# Reading a Minibinder Interface on a Lipocalin-like Protein, Edit by Edit

The target is a lipocalin-like domain-containing protein from Chitinophaga, and the binder is a minibinder of 77 residues.

Target sequence: MKKLLFSAAVAALFFTACKKDDDNSNKGSFTVNGKTYVTNYGYESIDASEGNGWGDIAFFSDNLTTLNSETYTGTVHYVDLGIDTLIDGATYTYLSSGDASYDKTKNFYYAEVEANMKLVNGSWVSSADEVELYSPNSGTVTVKKSGSDYTVSYNLKYDDNVTVTGSYSGTLSKE

Starting binder sequence: MSEELIKKLLEIANDADGESPDIPPDGDTRKEMKKIAKKMSLKDIKEFYKKLKEEHPEYAPGMKGLFLRLARKFFEK

The two are predicted to dock like this:
Amino acid sequence: MKKLLFSAAVAALFFTACKKDDDNSNKGSFTVNGKTYVTNYGYESIDASEGNGWGDIAFFSDNLTTLNSETYTGTVHYVDLGIDTLIDGATYTYLSSGDASYDKTKNFYYAEVEANMKLVNGSWVSSADEVELYSPNSGTVTVKKSGSDYTVSYNLKYDDNVTVTGSYSGTLSKE
Amino acid sequence: MSEELIKKLLEIANDADGESPDIPPDGDTRKEMKKIAKKMSLKDIKEFYKKLKEEHPEYAPGMKGLFLRLARKFFEK
Repeated sequence: MKKLLFSAAVAALFFTACKKDDDNSNKGSFTVNGKTYVTNYGYESIDASEGNGWGDIAFFSDNLTTLNSETYTGTVHYVDLGIDTLIDGATYTYLSSGDASYDKTKNFYYAEVEANMKLVNGSWVSSADEVELYSPNSGTVTVKKSGSDYTVSYNLKYDDNVTVTGSYSGTLSKE
Repeated sequence: MSEELIKKLLEIANDADGESPDIPPDGDTRKEMKKIAKKMSLKDIKEFYKKLKEEHPEYAPGMKGLFLRLARKFFEK
């Protein structure tokens, strides 16, 4: 029996390391195609007065509030989750916001995953190792709240058996 | 040729508005718009958003999530 203890051990170590290093290292990351991308900056744009399908949260590799958009040269990784509520202890499953069964307290409606998105002087440039995933087939998003801090975990499945797993623990800057 | 790319984005928004004016663009539409936006400077994306608010105000909030995190934060700094 060839078990994947290595994968389980890596996952356990990762979660432990994130907790222990929140003050001066990684607050979040995601893994796709066997590669892990750090996303230490969290953002939130949810307005309770809006209808379904208008809110989201995002986890970025860069601090968008300090970048100069006209001169930025670098590589950006991010996850953008379309979600209309952030309820402590909730686990959300994927459904399109146009689905009659969509419930903003139980579902998220969108998940974009981007890796190796390169910019030169504020303009996007092509990269052979770009990852761009837009519409998952299924997934879960789990939310915990502690004071002003959020802990968000996600597991996403896309076409061709591509999976994305990740987490973020920290504040979400309001947009 | 920024004018042409802005026109393409407005055409996509107009087509989506004609089908479902009160519902944000779906994932396939967002993917298509993102491919066009990646050919634009951040200044041009800001100009698109301004025109979108004028012509399709119901879609401007939905575009906020797609472009605003990359464009607005970049623009405002």

In the starting design, binder helix 2 lies along an acidic, aromatic patch of the target. Lys34 forms salt bridges with the target's Glu112 and Glu114, and Lys38 does the same with Glu130 and Glu132. In helix 4, Arg69 pairs with the target's Asp56 and Glu175. Around these charges, Pro24 rests on the target's Trp54, Leu42 and Phe74 touch its Ser69, and Lys64 hydrogen-bonds to its Ser45.

Computation supplies both the structures and the verdicts on whether an edit raises, lowers or preserves binding; nothing here is measured, and whether any design really binds is unknown. Each mutant is compared with the best design so far, and its edits are kept only if it is predicted to bind better.

## The loop before helix 4, and the C-terminal end

Does the Ala60Asn mutant, edited in the loop before helix 4, lose or gain affinity relative to the best design so far? Neither, by prediction: the two come out about equal, and Ala60 stays. Neither the alanine nor the asparagine holds a steady contact with the target. Lys64 loses its hydrogen bond to the target's Ser45 and Lys73 its packing on Thr65, apparently at little cost.

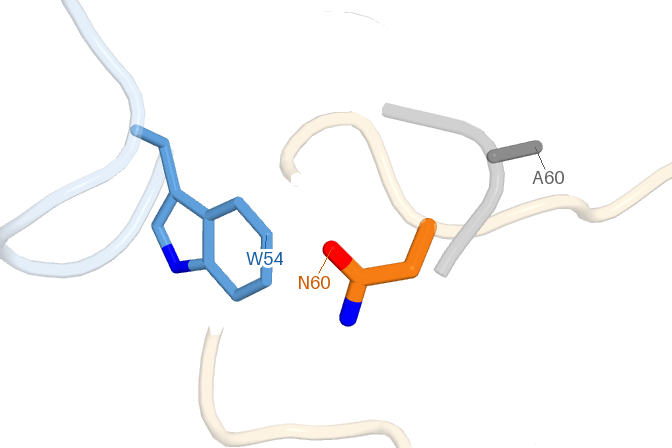
Close-up of Ala60Asn with the target's Trp54; the old side chain is gray, the new one orange and the target's residues blue. These views use one predicted model apiece and draw its polar contacts as dashes; the description keeps to bonds found in a majority of the models.

Suppose Arg30Gln/Glu58Gln is introduced, one edit in helix 2 and the other in the loop before helix 4. What happens to binding? It probably weakens, so both edits are dropped. Arg30 had packed on the target's Tyr110, while Glu58 had no steady contact. The mutant's modelled placement is too uncertain to read new contacts from. Glutamine is shorter than arginine and uncharged, which may hurt at position 30, but the pair cannot be separated.

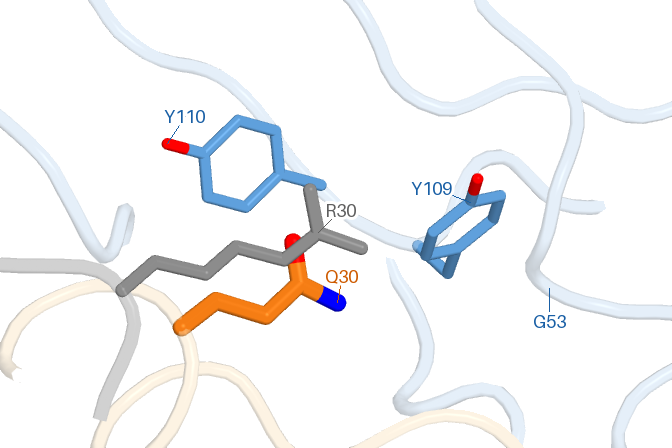
Close-up of Arg30Gln with the target's Gly53, Tyr109 and Tyr110.

What is the verdict on Phe75Trp, near the C-terminus: tighter, looser or the same? About the same, the model predicts, and Phe75 is kept. Neither aromatic ring finds a steady partner on the target. Lys73 loses its packing on Thr65, again without much predicted effect.

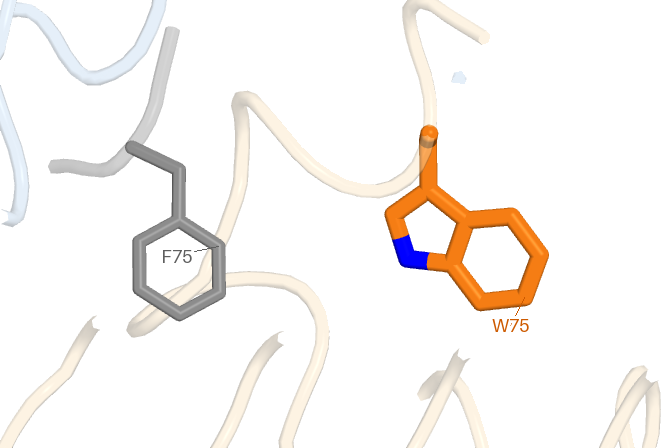
Close-up of Phe75Trp, the old binder laid onto the new pose, with no target residue close enough to be drawn.

Can Ala60Pro/Gly62Glu, a double edit in the loop before helix 4, be ordered without worrying about losing binding? No, binding is predicted to drop, and the loop stays as it was. Ala60 had no steady contact and Gly62 only grazed the target's Trp54. The mutant's pose is again too doubtful to show what replaces them. Proline stiffens a backbone and glutamate adds a negative charge, so either could be responsible.

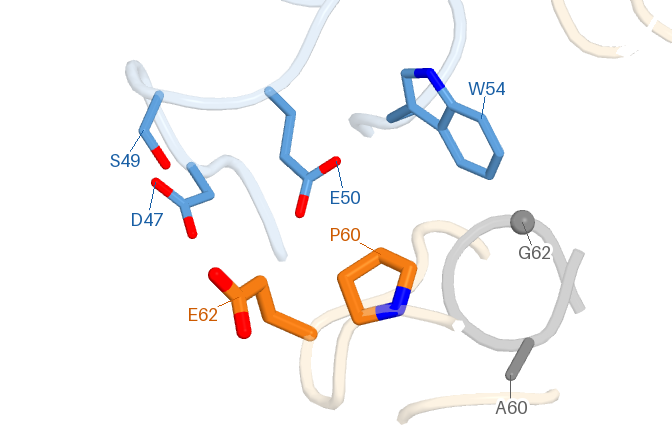
Close-up of Gly62Glu and Ala60Pro, the mutant laid onto the earlier design's pose, with the target's Asp47, Ser49, Glu50 and Trp54.

In which direction does Glu58Asn, in the same loop, shift affinity for the target? Upward, by prediction, and Asn58 is carried forward. The glutamate had no steady contact; the asparagine lightly touches the target's Gly51 and Asn52, and nearby Pro61 now packs on Glu50. Removing a negative charge close to the target's Glu50 may help. The earlier glutamine at this position also removed it, but arrived together with the change at Arg30, so that weaker result doesn't settle the matter.

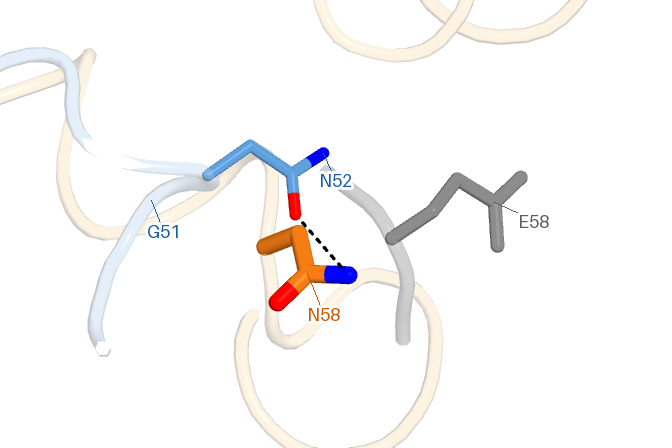
Close-up of Glu58Asn with the target's Gly51 and Asn52.

Does Gly62Asn/Phe74Ser, pairing a loop edit with one near the C-terminus, lose or gain affinity? It is predicted to gain, and both edits join the best design so far. Asn62 packs on the target's Gly51, where glycine had no steady contact. Phe74 had packed on Ser69; Ser74 packs on Leu67, Asn68 and Ser69 and hydrogen-bonds to Ser69. Lys64 also exchanges its bond to Ser45 for one to the backbone of Trp54. Small polar side chains may suit this polar stretch, though the gain can't be assigned to either edit.

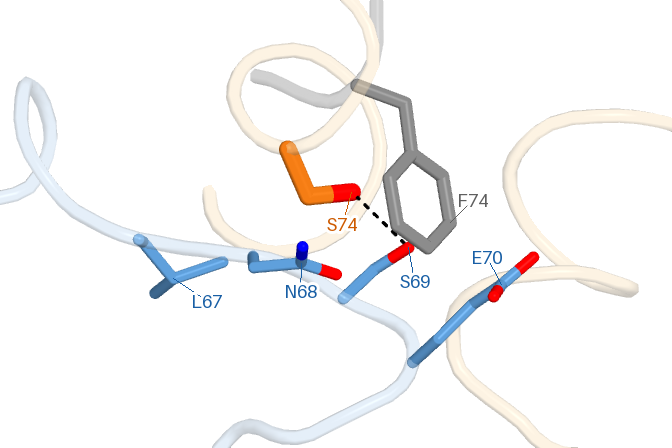
Close-up of Phe74Ser with the target's Leu67, Asn68, Ser69 and Glu70.

## Helix 3, the loop again, and the lysine face

Suppose Leu42Val is introduced in helix 3. What happens to binding? Probably little change, and Leu42 remains. Leucine packs on the target's Ser69, Leu119, Gly122 and Trp124. Valine, being smaller, loses Leu119 and Trp124 but picks up Glu70. The backbone hydrogen bond between position 42 and Gly122 survives, which may help explain the near tie.

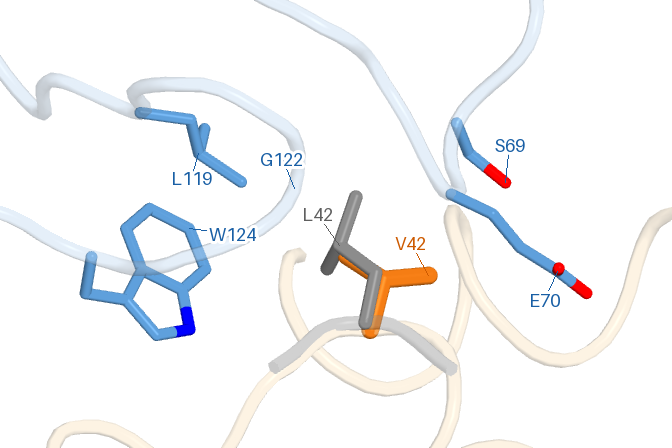
Close-up of Leu42Val with the target's Ser69, Glu70, Leu119, Gly122 and Trp124.

What is the verdict on Asn62Lys, in the loop before helix 4: tighter, looser or the same? Looser, by prediction, so Asn62 stays. Lysine actually touches more here, reaching Asn52 as well as Gly51. Elsewhere, however, Lys64 gives up its bond to the backbone of Trp54, returning to Ser45, and Leu66 no longer packs on Met117. The longer, charged side chain may disturb its surroundings more than it contributes.

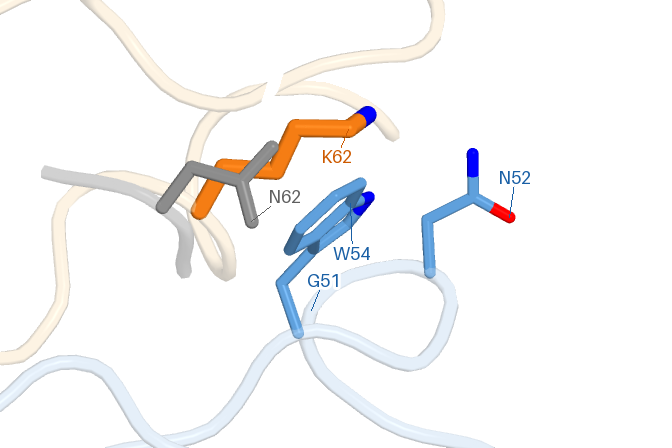
Close-up of Asn62Lys with the target's Gly51, Asn52 and Trp54.

Can Lys34Trp, in helix 2, be ordered without worrying about losing binding? Yes, binding is expected to hold about steady, though with no gain Lys34 is retained. The lysine makes salt bridges with the target's Glu114 and Glu132 and packs on Trp124 and Tyr134. Tryptophan surrenders the salt bridges but keeps both aromatic neighbors and adds Met117. Its large aromatic surface may compensate for the lost charge.

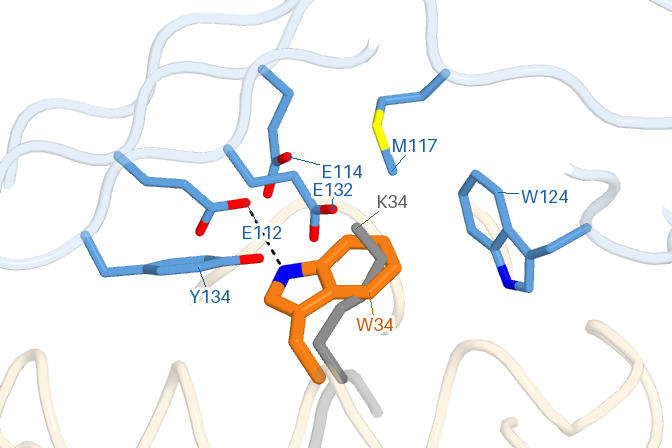
Close-up of Lys34Trp with the target's Glu112, Glu114, Met117, Trp124, Glu132 and Tyr134.

## Along helix 2

In which direction does Asp28Leu, near the start of helix 2, shift affinity? Sharply downward, by prediction, and Asp28 stays. The aspartate only brushes the target's Ser135, so the contacts don't account for so large a drop. The mutant's placement is also too uncertain to interpret. What is plain is that a charged side chain has become a greasy one.

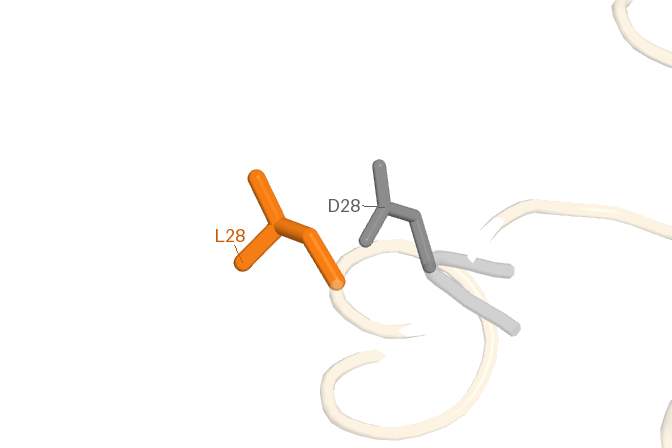
Close-up of Asp28Leu, with no target residue close enough to be drawn.

Does Ala37Val, farther along helix 2, lose or gain affinity? It is predicted to lose some, and Ala37 is kept. The alanine's backbone hydrogen-bonds to the target's Trp124; with valine that bond is gone and only a light touch remains. Lys64 also loses its bond to the backbone of Trp54, and Leu66 its packing on Met117. Valine's extra bulk may be crowding a close approach.

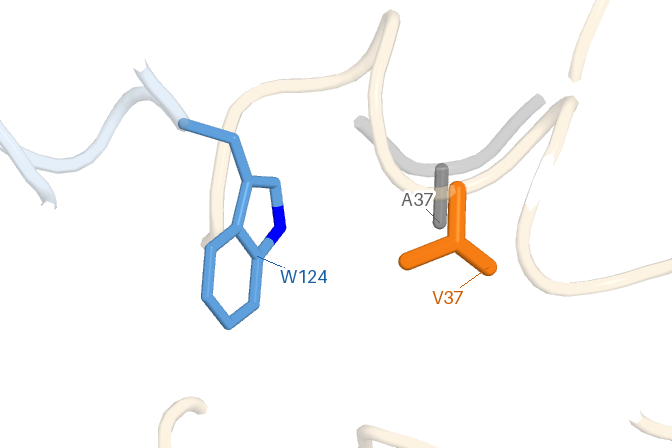
Close-up of Ala37Val with the target's Trp124.

Suppose Lys31Val is introduced in helix 2. What happens to binding? It is predicted to weaken badly, so Lys31 stays. Both side chains pack on the target's Tyr134, so that contact alone explains nothing. Other contacts shift: Pro24 leaves Tyr109, Asn62 leaves Gly51 and Lys64 loses the backbone of Trp54. Valine lacks lysine's length and positive charge, which may matter beside so acidic a patch.

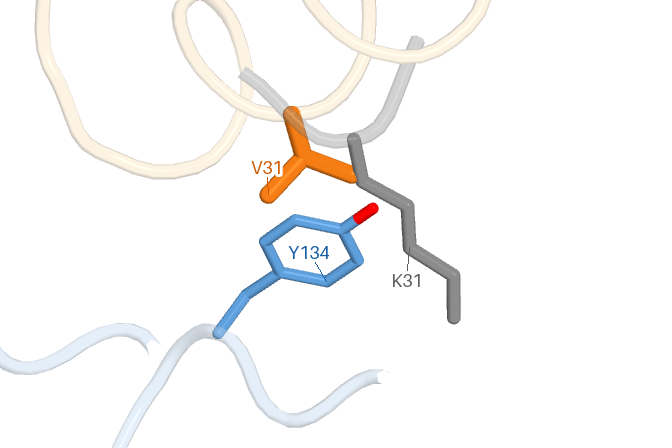
Close-up of Lys31Val with the target's Tyr134.

What is the verdict on Gly27Leu, at the start of helix 2: tighter, looser or the same? Much looser, the model predicts, and Gly27 remains. Glycine grazes the target's Tyr134 and Ser135, whereas leucine packs firmly on both. Yet Pro24 loses Tyr109, and Leu66's backbone loses its hydrogen bond to Tyr78. The added bulk may push neighboring parts out of place, a reminder that more local contact need not mean better predicted binding.

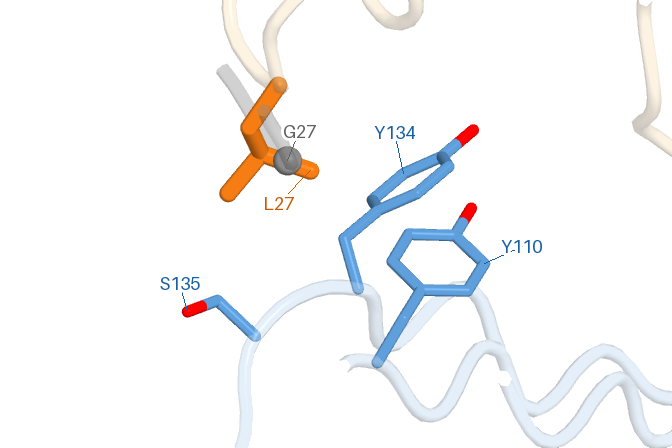
Close-up of Gly27Leu with the target's Tyr110, Tyr134 and Ser135.

## Helix 3 and the flanking loops

Can Leu42Ala, in helix 3, be ordered without worrying about losing binding? No, binding is predicted to drop, and Leu42 holds its place. Alanine barely reaches the target's Ser69 and Glu70; the packing on Leu119, Gly122 and Trp124 goes, as does the backbone bond with Gly122. Valine at this position kept that bond and roughly held its predicted affinity, so alanine may simply be too small.

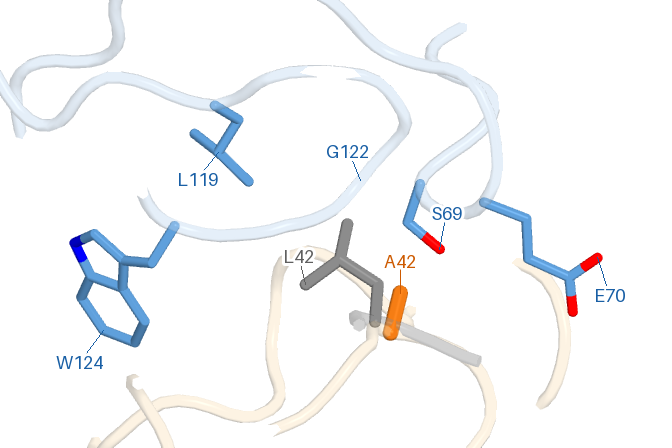
Close-up of Leu42Ala with the target's Ser69, Glu70, Leu119, Gly122 and Trp124.

In which direction does Met40Gln, in the loop between helices 2 and 3, shift affinity? Strongly downward, by prediction, so Met40 stays. Both side chains only skim the target's Trp124. The visible losses lie elsewhere: Asn62 leaves Gly51, and Lys64 lets go of Asp56 and the backbone of Trp54. Swapping a hydrophobic side chain for a polar one may be unfavorable here, but the direct contacts don't show why.

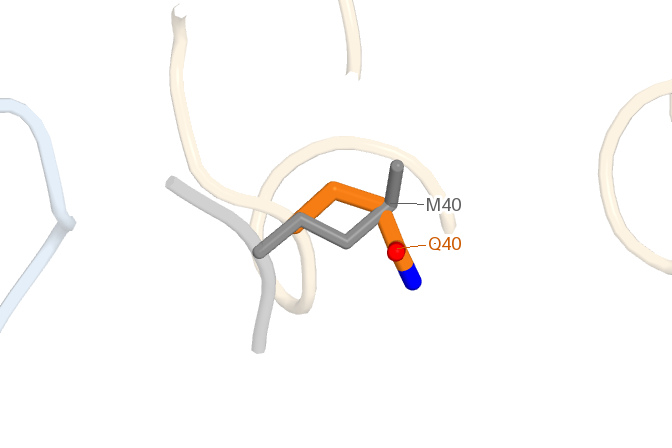
Close-up of Met40Gln, with no target residue close enough to be drawn.

Does Gly27Arg/Phe75Leu, joining the start of helix 2 to the C-terminal end, lose or gain affinity? It is predicted to lose a great deal, and neither edit is kept. Arg27 packs on the target's Ser135, which glycine only grazed. Phe75, which in this design rests on Glu70, gives way to a leucine with no steady contact, and Ser74 loses its bond to Ser69. Bulk at position 27 again accompanies a large predicted loss, though here the two edits can't be separated.

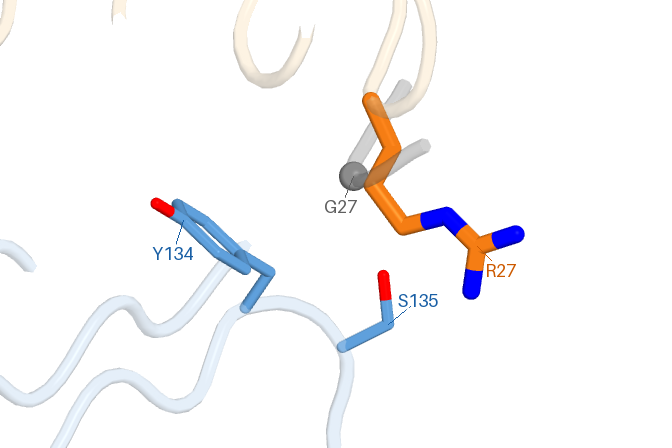
Close-up of Gly27Arg with the target's Tyr134 and Ser135.

Suppose Tyr59Phe is introduced in the loop before helix 4. What happens to binding? It likely improves, and Phe59 is carried forward. Tyrosine had no steady contact; phenylalanine just touches the target's Asn52, and the backbone of neighboring Asn58 gains a hydrogen bond to that same residue. Losing the polar hydroxyl may ease the loop into place, but the contacts offer only a modest explanation.

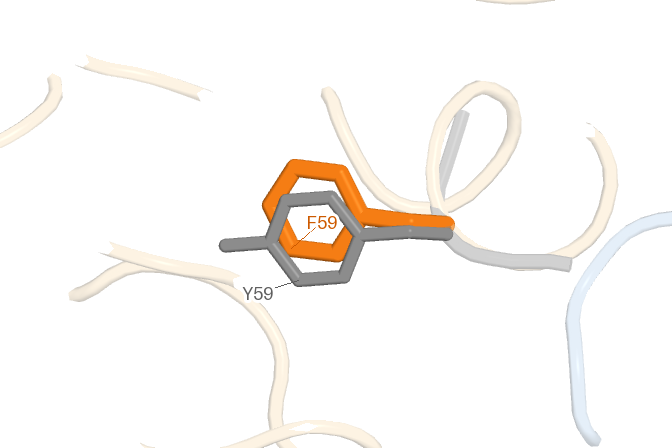
Close-up of Tyr59Phe, with no target residue close enough to be drawn.

## The finished interface

The overall best is this last mutant, which carries Asn58, Phe59, Asn62 and Ser74 and is predicted to bind far better than the starting design.

Final binder sequence: MSEELIKKLLEIANDADGESPDIPPDGDTRKEMKKIAKKMSLKDIKEFYKKLKEEHPNFAPNMKGLFLRLARKSFEK

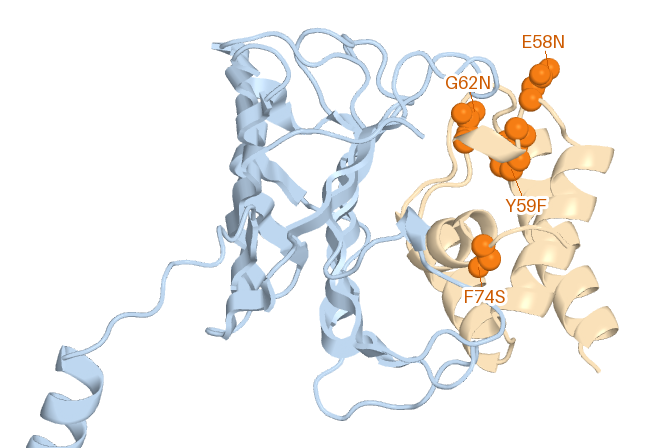
The whole final complex, target pale blue and binder pale orange, with the side chains that differ from the start as orange spheres.

## What this target wants from a binder

The predictions favor a positively charged face toward the target's acids. In the final model Lys34 pairs with Glu114 and Glu132, Lys38 with Glu130 and Glu132, and Arg69 with Asp56, Asp80 and Glu175. Lys31 looks worth keeping, at least over valine. Position 34 is more forgiving, since a large aromatic is predicted to serve about as well as lysine.

Between the charges, the model wants well-fitted hydrophobic side chains. Leu66 packs among the target's Phe60, Val76, Tyr78, Met117 and Trp124, and position 42 needs leucine or valine rather than alanine. Met40 is best left hydrophobic, judging by the one polar replacement tried.

Along the loop before helix 4, the predictions favor neutral asparagine at 58 and phenylalanine at 59. Asparagine at 62 looks better than lysine, while serine at 74 fits the polar stretch around Ser69; those two arrived together, so their separate shares in the gain remain unknown.

What to avoid is bulk at Gly27 and Ala37, where the binder runs close to the target, and a greasy replacement for Asp28. Extra contact at one position is a poor guide if it costs contacts elsewhere.